Side-chain replacements in a minibinder for an integron-associated effector binding domain

A tryptophan on one of the target's strands offers a broad aromatic surface at this site, close to the target's N-terminal strand and a patch of polar residues. The target is an integron-associated effector binding protein domain-containing protein from Fulvivirgaceae, and the sequence may be just one domain of it. All structures and outcomes here are computed predictions, not measurements.

Target sequence: MEKITVQTPIQLVAKQVKTFPAGIGETFDHLANVLPHSMSRAYYGISWMEGEDIIYYAAAQQQHSEEIDQFALEPWTIESGDYLSITVLNWRSKTDSIKDVFHDLMQDKRIDDTKPCVEWYVSDYKMLCMIKLRDQ

Starting minibinder, 92 residues: MKIKLDIDDNGRAKVYVESKPTKEEAEEIAKEAIDIILSKLDSGYRVKSWNLITIEGEDGDSEYHLHVIFESGDNIVSYNIAIVNPDSEEFQ

Co-folded model of the target and the binder:
Amino acid sequence: MEKITVQTPIQLVAKQVKTFPAGIGETFDHLANVLPHSMSRAYYGISWMEGEDIIYYAAAQQQHSEEIDQFALEPWTIESGDYLSITVLNWRSKTDSIKDVFHDLMQDKRIDDTKPCVEWYVSDYKMLCMIKLRDQ
Amino acid sequence: MKIKLDIDDNGRAKVYVESKPTKEEAEEIAKEAIDIILSKLDSGYRVKSWNLITIEGEDGDSEYHLHVIFESGDNIVSYNIAIVNPDSEEFQ
Repeated sequence: MEKITVQTPIQLVAKQVKTFPAGIGETFDHLANVLPHSMSRAYYGISWMEGEDIIYYAAAQQQHSEEIDQFALEPWTIESGDYLSITVLNWRSKTDSIKDVFHDLMQDKRIDDTKPCVEWYVSDYKMLCMIKLRDQ
Repeated sequence: MKIKLDIDDNGRAKVYVESKPTKEEAEEIAKEAIDIILSKLDSGYRVKSWNLITIEGEDGDSEYHLHVIFESGDNIVSYNIAIVNPDSEEFQ
């Protein structure tokens, strides 16, 4: 496990995956196709439970305030502060295991269970499963 | 601290440092990297914003990620930069 420090809030542009989990790849592909400079952006998955349903947003770093309206996307902000994380290497071959990684993170009593699950896709090979820590 | 900046074929960049930086050193490395990139852009560009994310392992290994946005009028150029400690095998 690792500690992630987000020094300042991360502004994202996001789109809900209404066909979750089936449409995750297609939604990230949509973001990469419509956003300018898409290869230089960081990509994130944001998810939480509403009752029995999982709500999932595919997201990318925002570069310009007009992108929300221009591309019909939703704003999302990753809060600054400390996160508990588990690194997943070679994640493209391990997508079925990501839920189990978050299950392990959720067993740690230090996490804030009112905060969403955050997936940070660092590269084509590495991603981080993250949940915000409770304030001390 | 000496740094080496590489930009790959996708416009992503890496900053290599000779030794593991402190958090304060990582901020100075980020500012130096921003200045180097800015010096290579057309003269009308300025820094619009930047953000630093720190990853700290239990063994004390650290990784830093910098996102910087430059602007000139309506033009935007951005970089996503890994500041990598060369002694960390997980991020090489």

At the start, the binder's third strand pairs with the backbone of target Lys3 and Thr5. Its fourth strand faces target Trp120, Lys126 and Gln61, and its fifth meets target His37, Ser40, Gln63 and His64. Each trial alters the running best, initially this design.

1. Binder Ile55, on the third strand, rests against target Glu2, Ile4, Trp120 and Leu128. Does changing isoleucine 55 to tryptophan loosen the predicted hold on the target? Yes, greatly, and the starting design stays. The variant has no reliable placement on the target. A double ring is probably too bulky for the space that isoleucine fills.

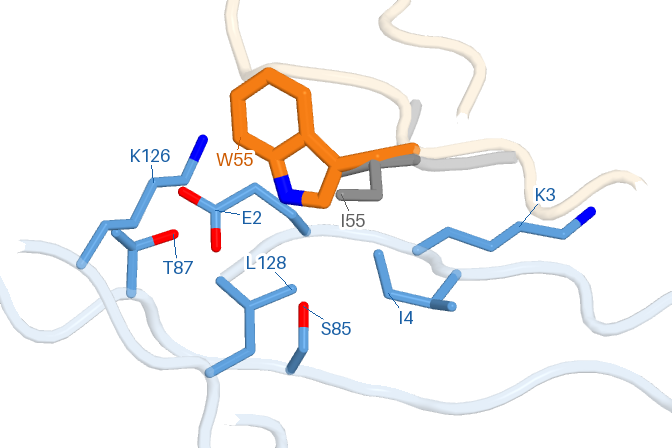
Isoleucine 55 to tryptophan, with the old side chain gray, the new one orange, and target residues including Glu2, Ile4 and Leu128 blue. Only one of the repeated predictions is pictured each time, with dashes for its possible hydrogen bonds; the discussion ignores those that don't recur across predictions.

2. Binder Leu52, on the same strand, only grazes target Thr5 and Gln7. Is leucine 52 to glutamine likely to harm binding? Yes, the predicted harm is large, and leucine stays. No dependable complex emerges, and the faint original contacts do not explain why. Perhaps leucine supports the binder's own fold and so positions the pairing strand.

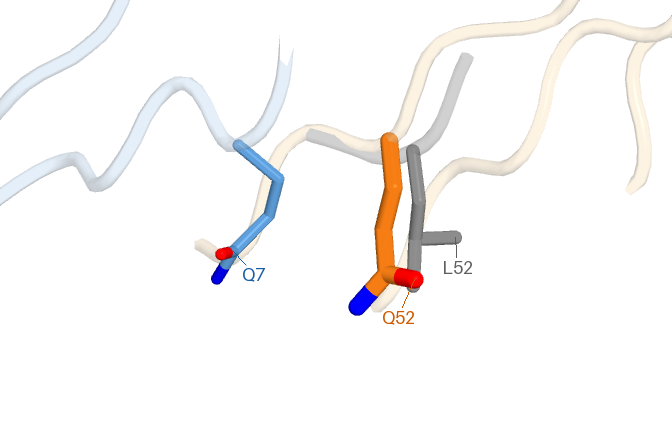
Leucine 52 to glutamine, beside target Gln7.

3. Binder Leu52 grazes target Thr5 and Gln7, binder Ile55 lies against target Glu2, Ile4, Trp120 and Leu128, and binder His67 hydrogen-bonds to target Gln61. Is it neutral to combine leucine 52 to lysine, isoleucine 55 to aspartate and histidine 67 to threonine? No, it is predicted to be very detrimental, and all are discarded. The binding arrangement becomes uncertain. Putting charges at hydrophobic positions is a plausible cause, but no single replacement can be blamed.

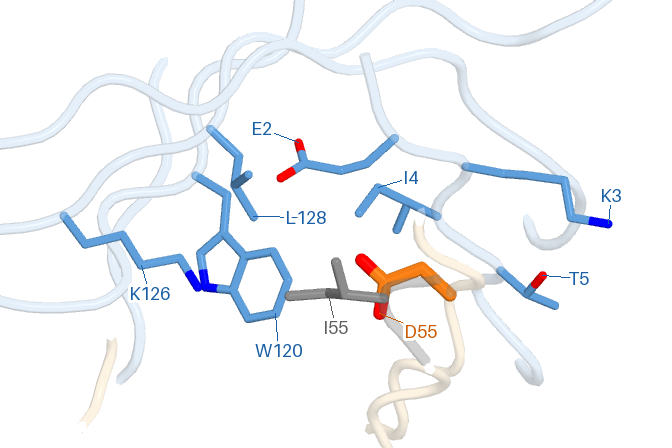
Isoleucine 55 to aspartate, with the variant laid onto the earlier pose near target Ile4, Trp120 and Leu128.

4. Binder His67, on the fourth strand, leans on target Gln61 and hydrogen-bonds to it. Does histidine 67 to glutamine improve binding? Yes, predicted binding goes up, and this becomes the running best. Gln67 bonds to target Tyr44 instead, while binder Ile69 loses contact with target Gln63. The flexible amide may reach a polar partner more comfortably than the rigid ring.

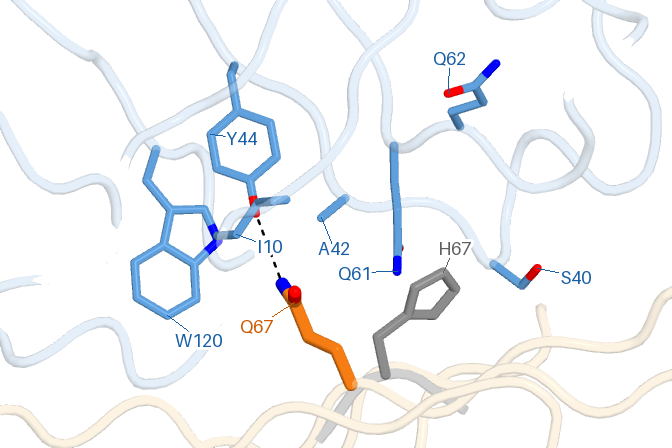
Histidine 67 to glutamine, among target Tyr44, Gln61 and Trp120.

5. Binder His65, also on the fourth strand, lies against target Trp120. Would histidine 65 to valine make the design bind any differently from the running best? No, essentially no differently in the prediction, so histidine stays. Valine meets the same tryptophan, suggesting that this contact does not require an aromatic partner.

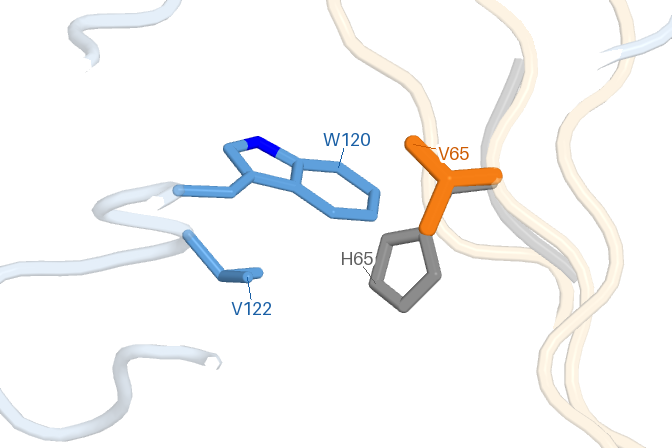
Histidine 65 to valine, beside target Trp120 and Val122.

6. Binder Asn51, on the third strand, sits against target Thr8 and hydrogen-bonds to its backbone. Does asparagine 51 to aspartate reduce the hold? Yes, the modelled hold is much weaker, and asparagine stays. Asp51 touches target Gln7 and Thr8 and bonds to both backbones. Binder Asn80 gains contact with target Ala42, while binder Glu27 loses a hydrogen bond to target Gln7. These contacts hardly explain so large a drop, though partly burying a charge may be costly.

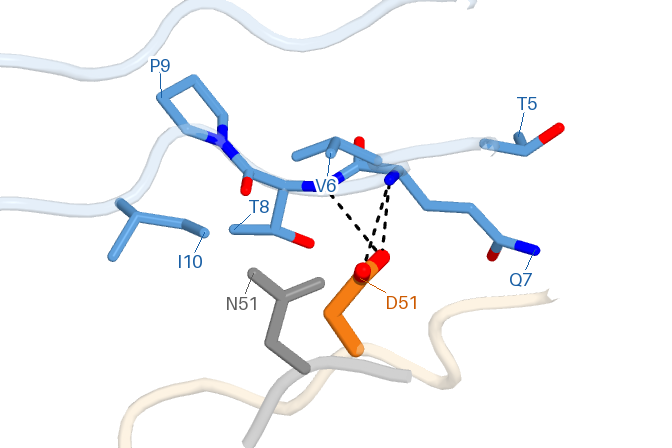
Asparagine 51 to aspartate, along target Gln7, Thr8 and Pro9.

7. Binder Glu63, on the fourth strand, forms a salt bridge with target Lys126. Is glutamate 63 to arginine likely to be harmful? No, it is predicted to be neutral, and it is not adopted. Arginine bridges to target Glu2 but lies near the like charge of Lys126, and binder Ile55 loses contact with target Trp120 and Leu128. The new attraction may offset those costs.

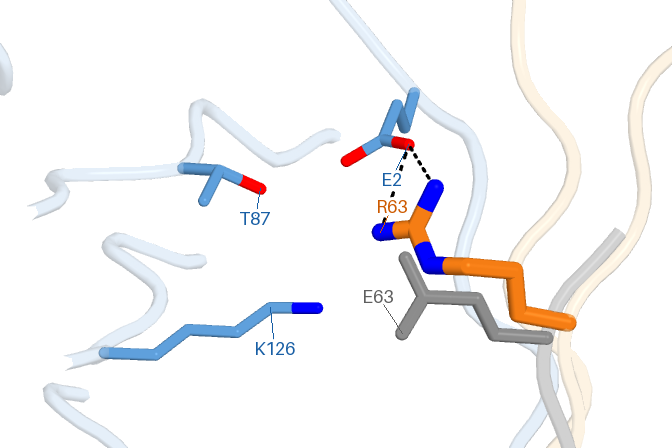
Glutamate 63 to arginine, near target Glu2 and Lys126.

8. Binder Glu56, on the third strand, joins target Lys3 through both backbone pairing and a salt bridge. Is glutamate 56 to proline a neutral change? No, it is detrimental to computed binding, and glutamate stays. Pro56 instead touches target Glu2 and bonds through its backbone to target Lys126. Binder Thr54 unpairs from target Thr5, and binder Ile55 trades target Glu2 for Val122. Proline lacks a backbone NH, which probably disrupts the strand pairing.

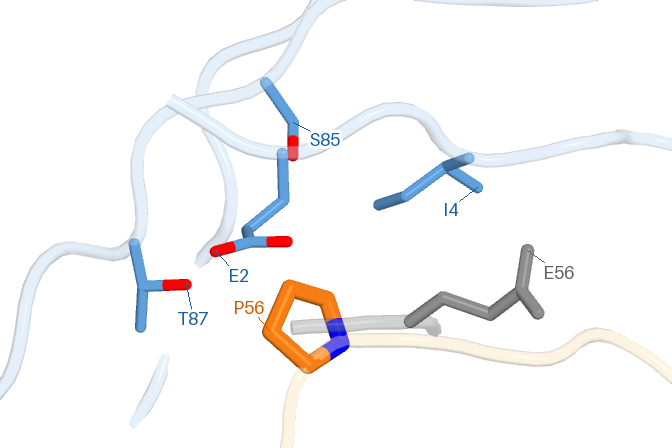
Glutamate 56 to proline, with the old binder laid onto the new pose near target Glu2 and Ile4.

9. Binder Ile76, on the fifth strand, contacts target Gln63 and His64, and its backbone bonds to target His37. Does isoleucine 76 to alanine make the design bind better? Yes, predicted binding rises, giving a new running best. Alanine keeps the Gln63 and His64 contacts but loses the bond. Binder Val77 now meets target His37, and binder Ser78 switches a hydrogen bond from target Ser40 to Gln61. A smaller side chain may let the strand settle against this polar patch.

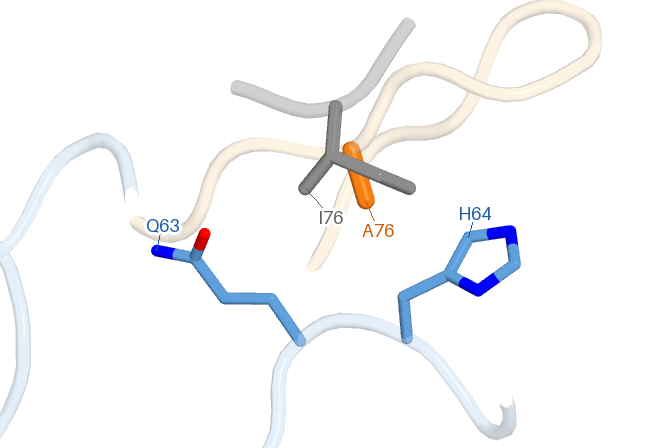
Isoleucine 76 to alanine, beside target Gln63 and His64.

10. Binder Glu89, in a loop, just brushes target Leu89. Would glutamate 89 to glutamine alter binding? No, computed binding is essentially unchanged, and the running best stands. Glutamine finds no lasting partner on the target, so the charge here probably matters little.

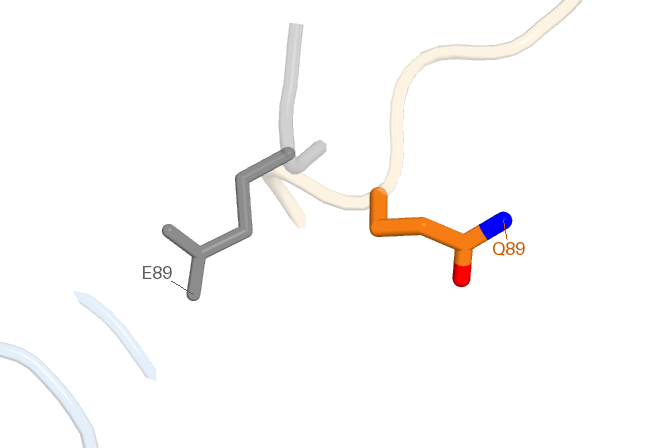
Glutamate 89 to glutamine, with the old binder laid onto the new pose and no target residue close enough to draw.

11. On the binder's third strand, Arg46 has no stable target contact and Thr54 pairs with the backbone of target Thr5. On its fifth, Asn80 touches target Ala42 and bonds to target Gln61 and the Ser40 backbone. Do arginine 46 to lysine, threonine 54 to isoleucine and asparagine 80 to glutamine together weaken the hold? No, the predicted hold becomes firmer, and all are carried forward. Lys46 stays unengaged, Ile54 keeps the pairing, and Gln80 adds target Arg41 to the earlier contacts. Binder Asn10 and Leu52 gain backbone bonds to target Ser40 and Gln7 respectively, and binder Ile69 meets target Gln61 as binder Ser78 releases it. Glutamine's reach and isoleucine's preference for strands may both help, but their effects cannot be separated.

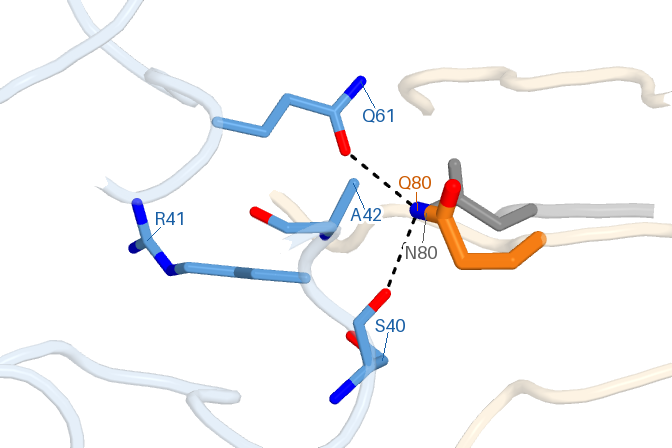
Asparagine 80 to glutamine, among target Ser40, Arg41, Ala42 and Gln61.

12. Binder Asn75, on the fifth strand, makes only glancing contact with target His64. Is asparagine 75 to glutamate likely to hurt binding? No, it is expected to be neutral, and asparagine stays. Glutamate has no consistent target contact, suggesting that the original touch contributes little.

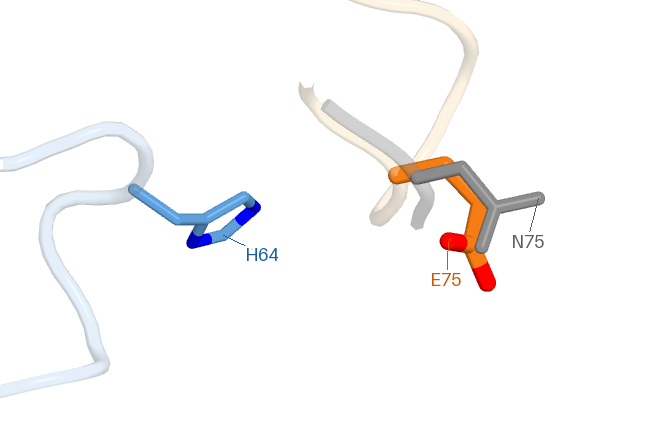
Asparagine 75 to glutamate, near target His64.

13. Binder Asn51 now hydrogen-bonds to both the backbone and side chain of target Thr8. Is asparagine 51 to proline neutral for binding? No, it is predicted to be detrimental and is dropped. Pro51 and binder Ile53 rest on target Ile10, and binder Leu52 now lies against target Gln7 and pairs with its backbone. These contacts apparently cannot make up for a neutral amide bonded to Thr8, a reading that also fits the aspartate result.

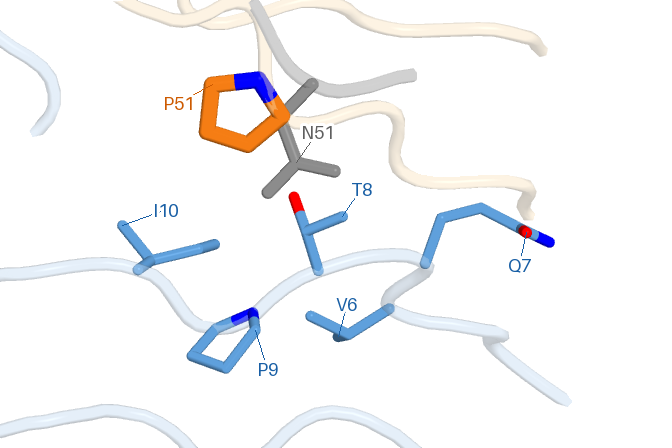
Asparagine 51 to proline, near target Gln7, Thr8 and Ile10.

14. Binder Val77, on the fifth strand, rests against target His37. Does valine 77 to leucine strengthen binding? No, modelled binding stays about the same, and valine remains. Leucine keeps the contact, and binder Glu58 gains a bond to the backbone of target Met1. Either hydrophobic side chain seems adequate beside His37.

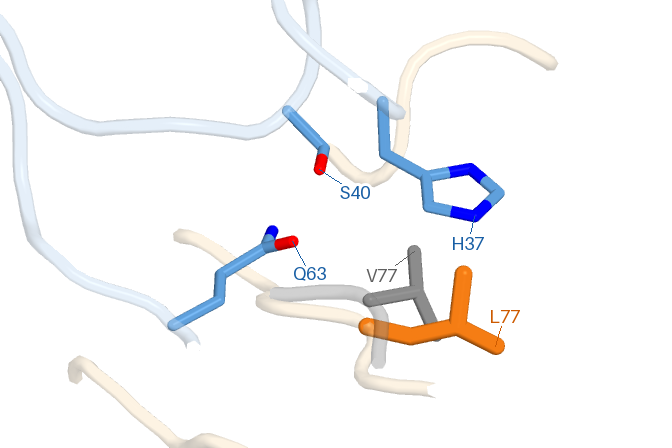
Valine 77 to leucine, beside target His37, Ser40 and Gln63.

15. Binder Asp74, in a loop, bonds through its backbone to target His64. Would aspartate 74 to lysine leave binding any different? No, the prediction is much the same, and aspartate stays. Lysine only skims His64, so the lost bond appears dispensable.

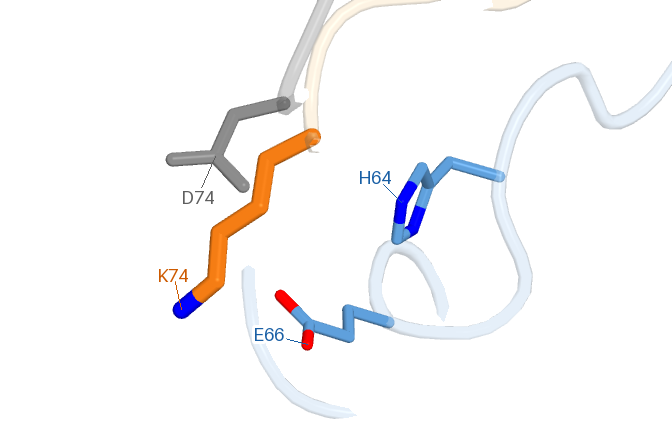
Aspartate 74 to lysine, near target His64 and Glu66.

16. Binder Thr22 lies in a loop without persistent target contact. Does threonine 22 to serine reduce the hold? No, the computed hold is essentially unaffected, and threonine stays. Serine is equally unengaged, which probably explains the result, although binder Lys23 gains a hydrogen bond to target Gln7.

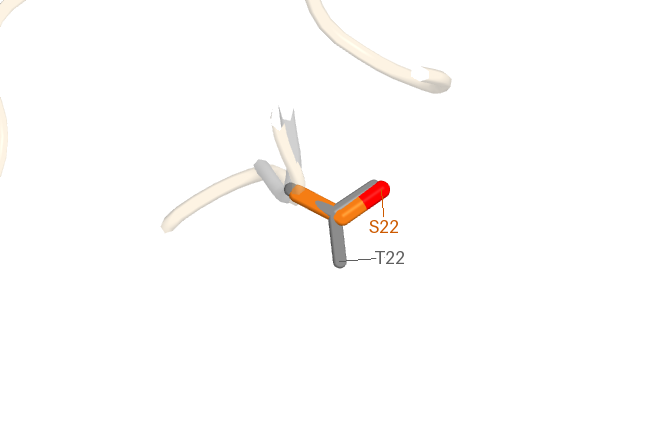
Threonine 22 to serine, with no target residue close enough to draw.

17. Binder Gly57, on the third strand, scarcely reaches target Glu2. Is glycine 57 to lysine likely to harm binding? No, the predicted effect is neutral, and glycine stays. Lysine lies against Glu2 without forming a salt bridge. Binder Glu56 settles against target Lys3, and binder Glu58 bonds to the target's Met1 backbone. Such contacts near the target's chain end may be too exposed to add much.

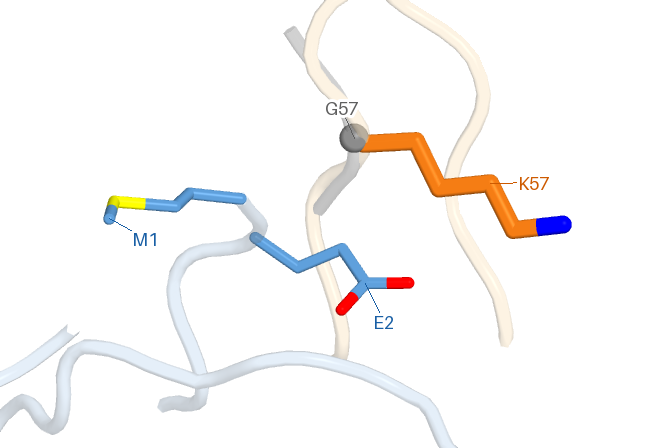
Glycine 57 to lysine, beside target Met1 and Glu2.

18. Binder Val17, on the second strand, has no regular target contact, while binder Asn51 bonds to target Thr8 and binder Asn75 brushes target His64. Is it neutral to combine valine 17 to serine, asparagine 51 to proline and asparagine 75 to glutamate? No, predicted binding falls, and none is kept. Ser17 and Glu75 do not engage the target, and Pro51 only grazes target Thr8, Pro9 and Ile10. Binder Leu52 and Ile53 shift as in trial 13, and binder Asn10 loses its bond to target Ser40. Proline is the likeliest cause, since alone it is detrimental and Glu75 is neutral, but Ser17 is never tested separately.

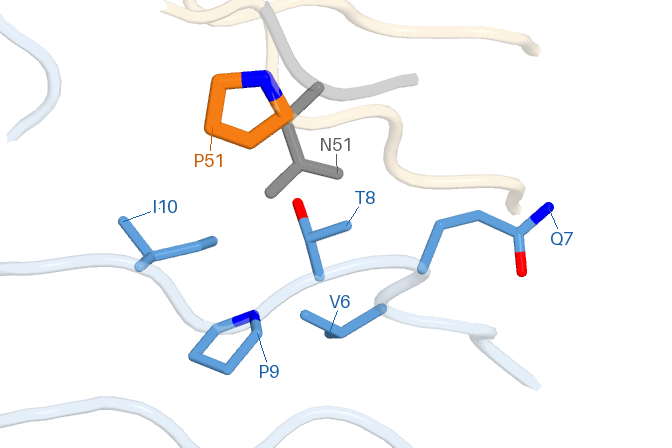
Asparagine 51 to proline, alongside target Thr8, Pro9 and Ile10.

The overall best is the design from trial 11, predicted to bind far better than the start. It carries histidine 67 to glutamine, isoleucine 76 to alanine, arginine 46 to lysine, threonine 54 to isoleucine and asparagine 80 to glutamine.

Final sequence: MKIKLDIDDNGRAKVYVESKPTKEEAEEIAKEAIDIILSKLDSGYKVKSWNLIIIEGEDGDSEYHLQVIFESGDNAVSYQIAIVNPDSEEFQ

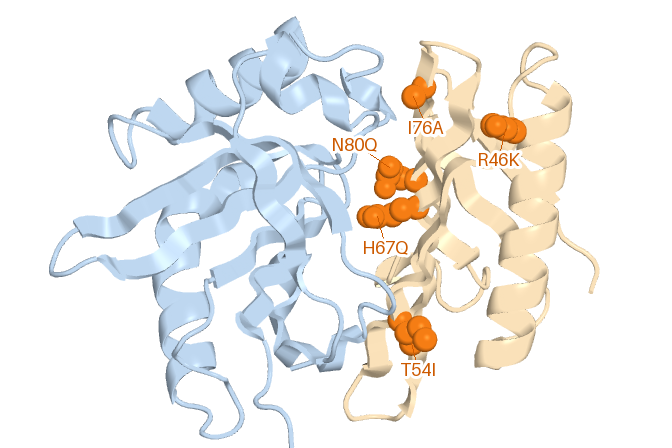
The whole final complex, with the target pale blue, the binder pale orange, and side chains that differ from the start as orange spheres.

The predictions favor a binder whose third strand pairs with target Thr5 and Lys3 through positions 54 and 56. Along that strand they favor asparagine at 51 for target Thr8, leucine at 52 despite its sparse contacts, and a medium-sized hydrophobic residue at 55 for target Ile4 and Leu128. Binder Ile53 and position 65 cover target Trp120, with histidine or valine serving at 65.

At the polar patch, the predictions favor glutamine at binder position 67 for target Tyr44 and a small residue at 76 beside target Gln63 and His64. Binder Gln80 fits against target Ser40, Arg41 and Ala42, though its support comes only from a combined trial. The replacements tried at binder positions 22, 57, 63, 74, 75, 77 and 89 make little predicted difference. The choices to avoid, by these predictions, are aspartate or proline at 51, glutamine at 52, a ring as large as tryptophan at 55, and proline at 56.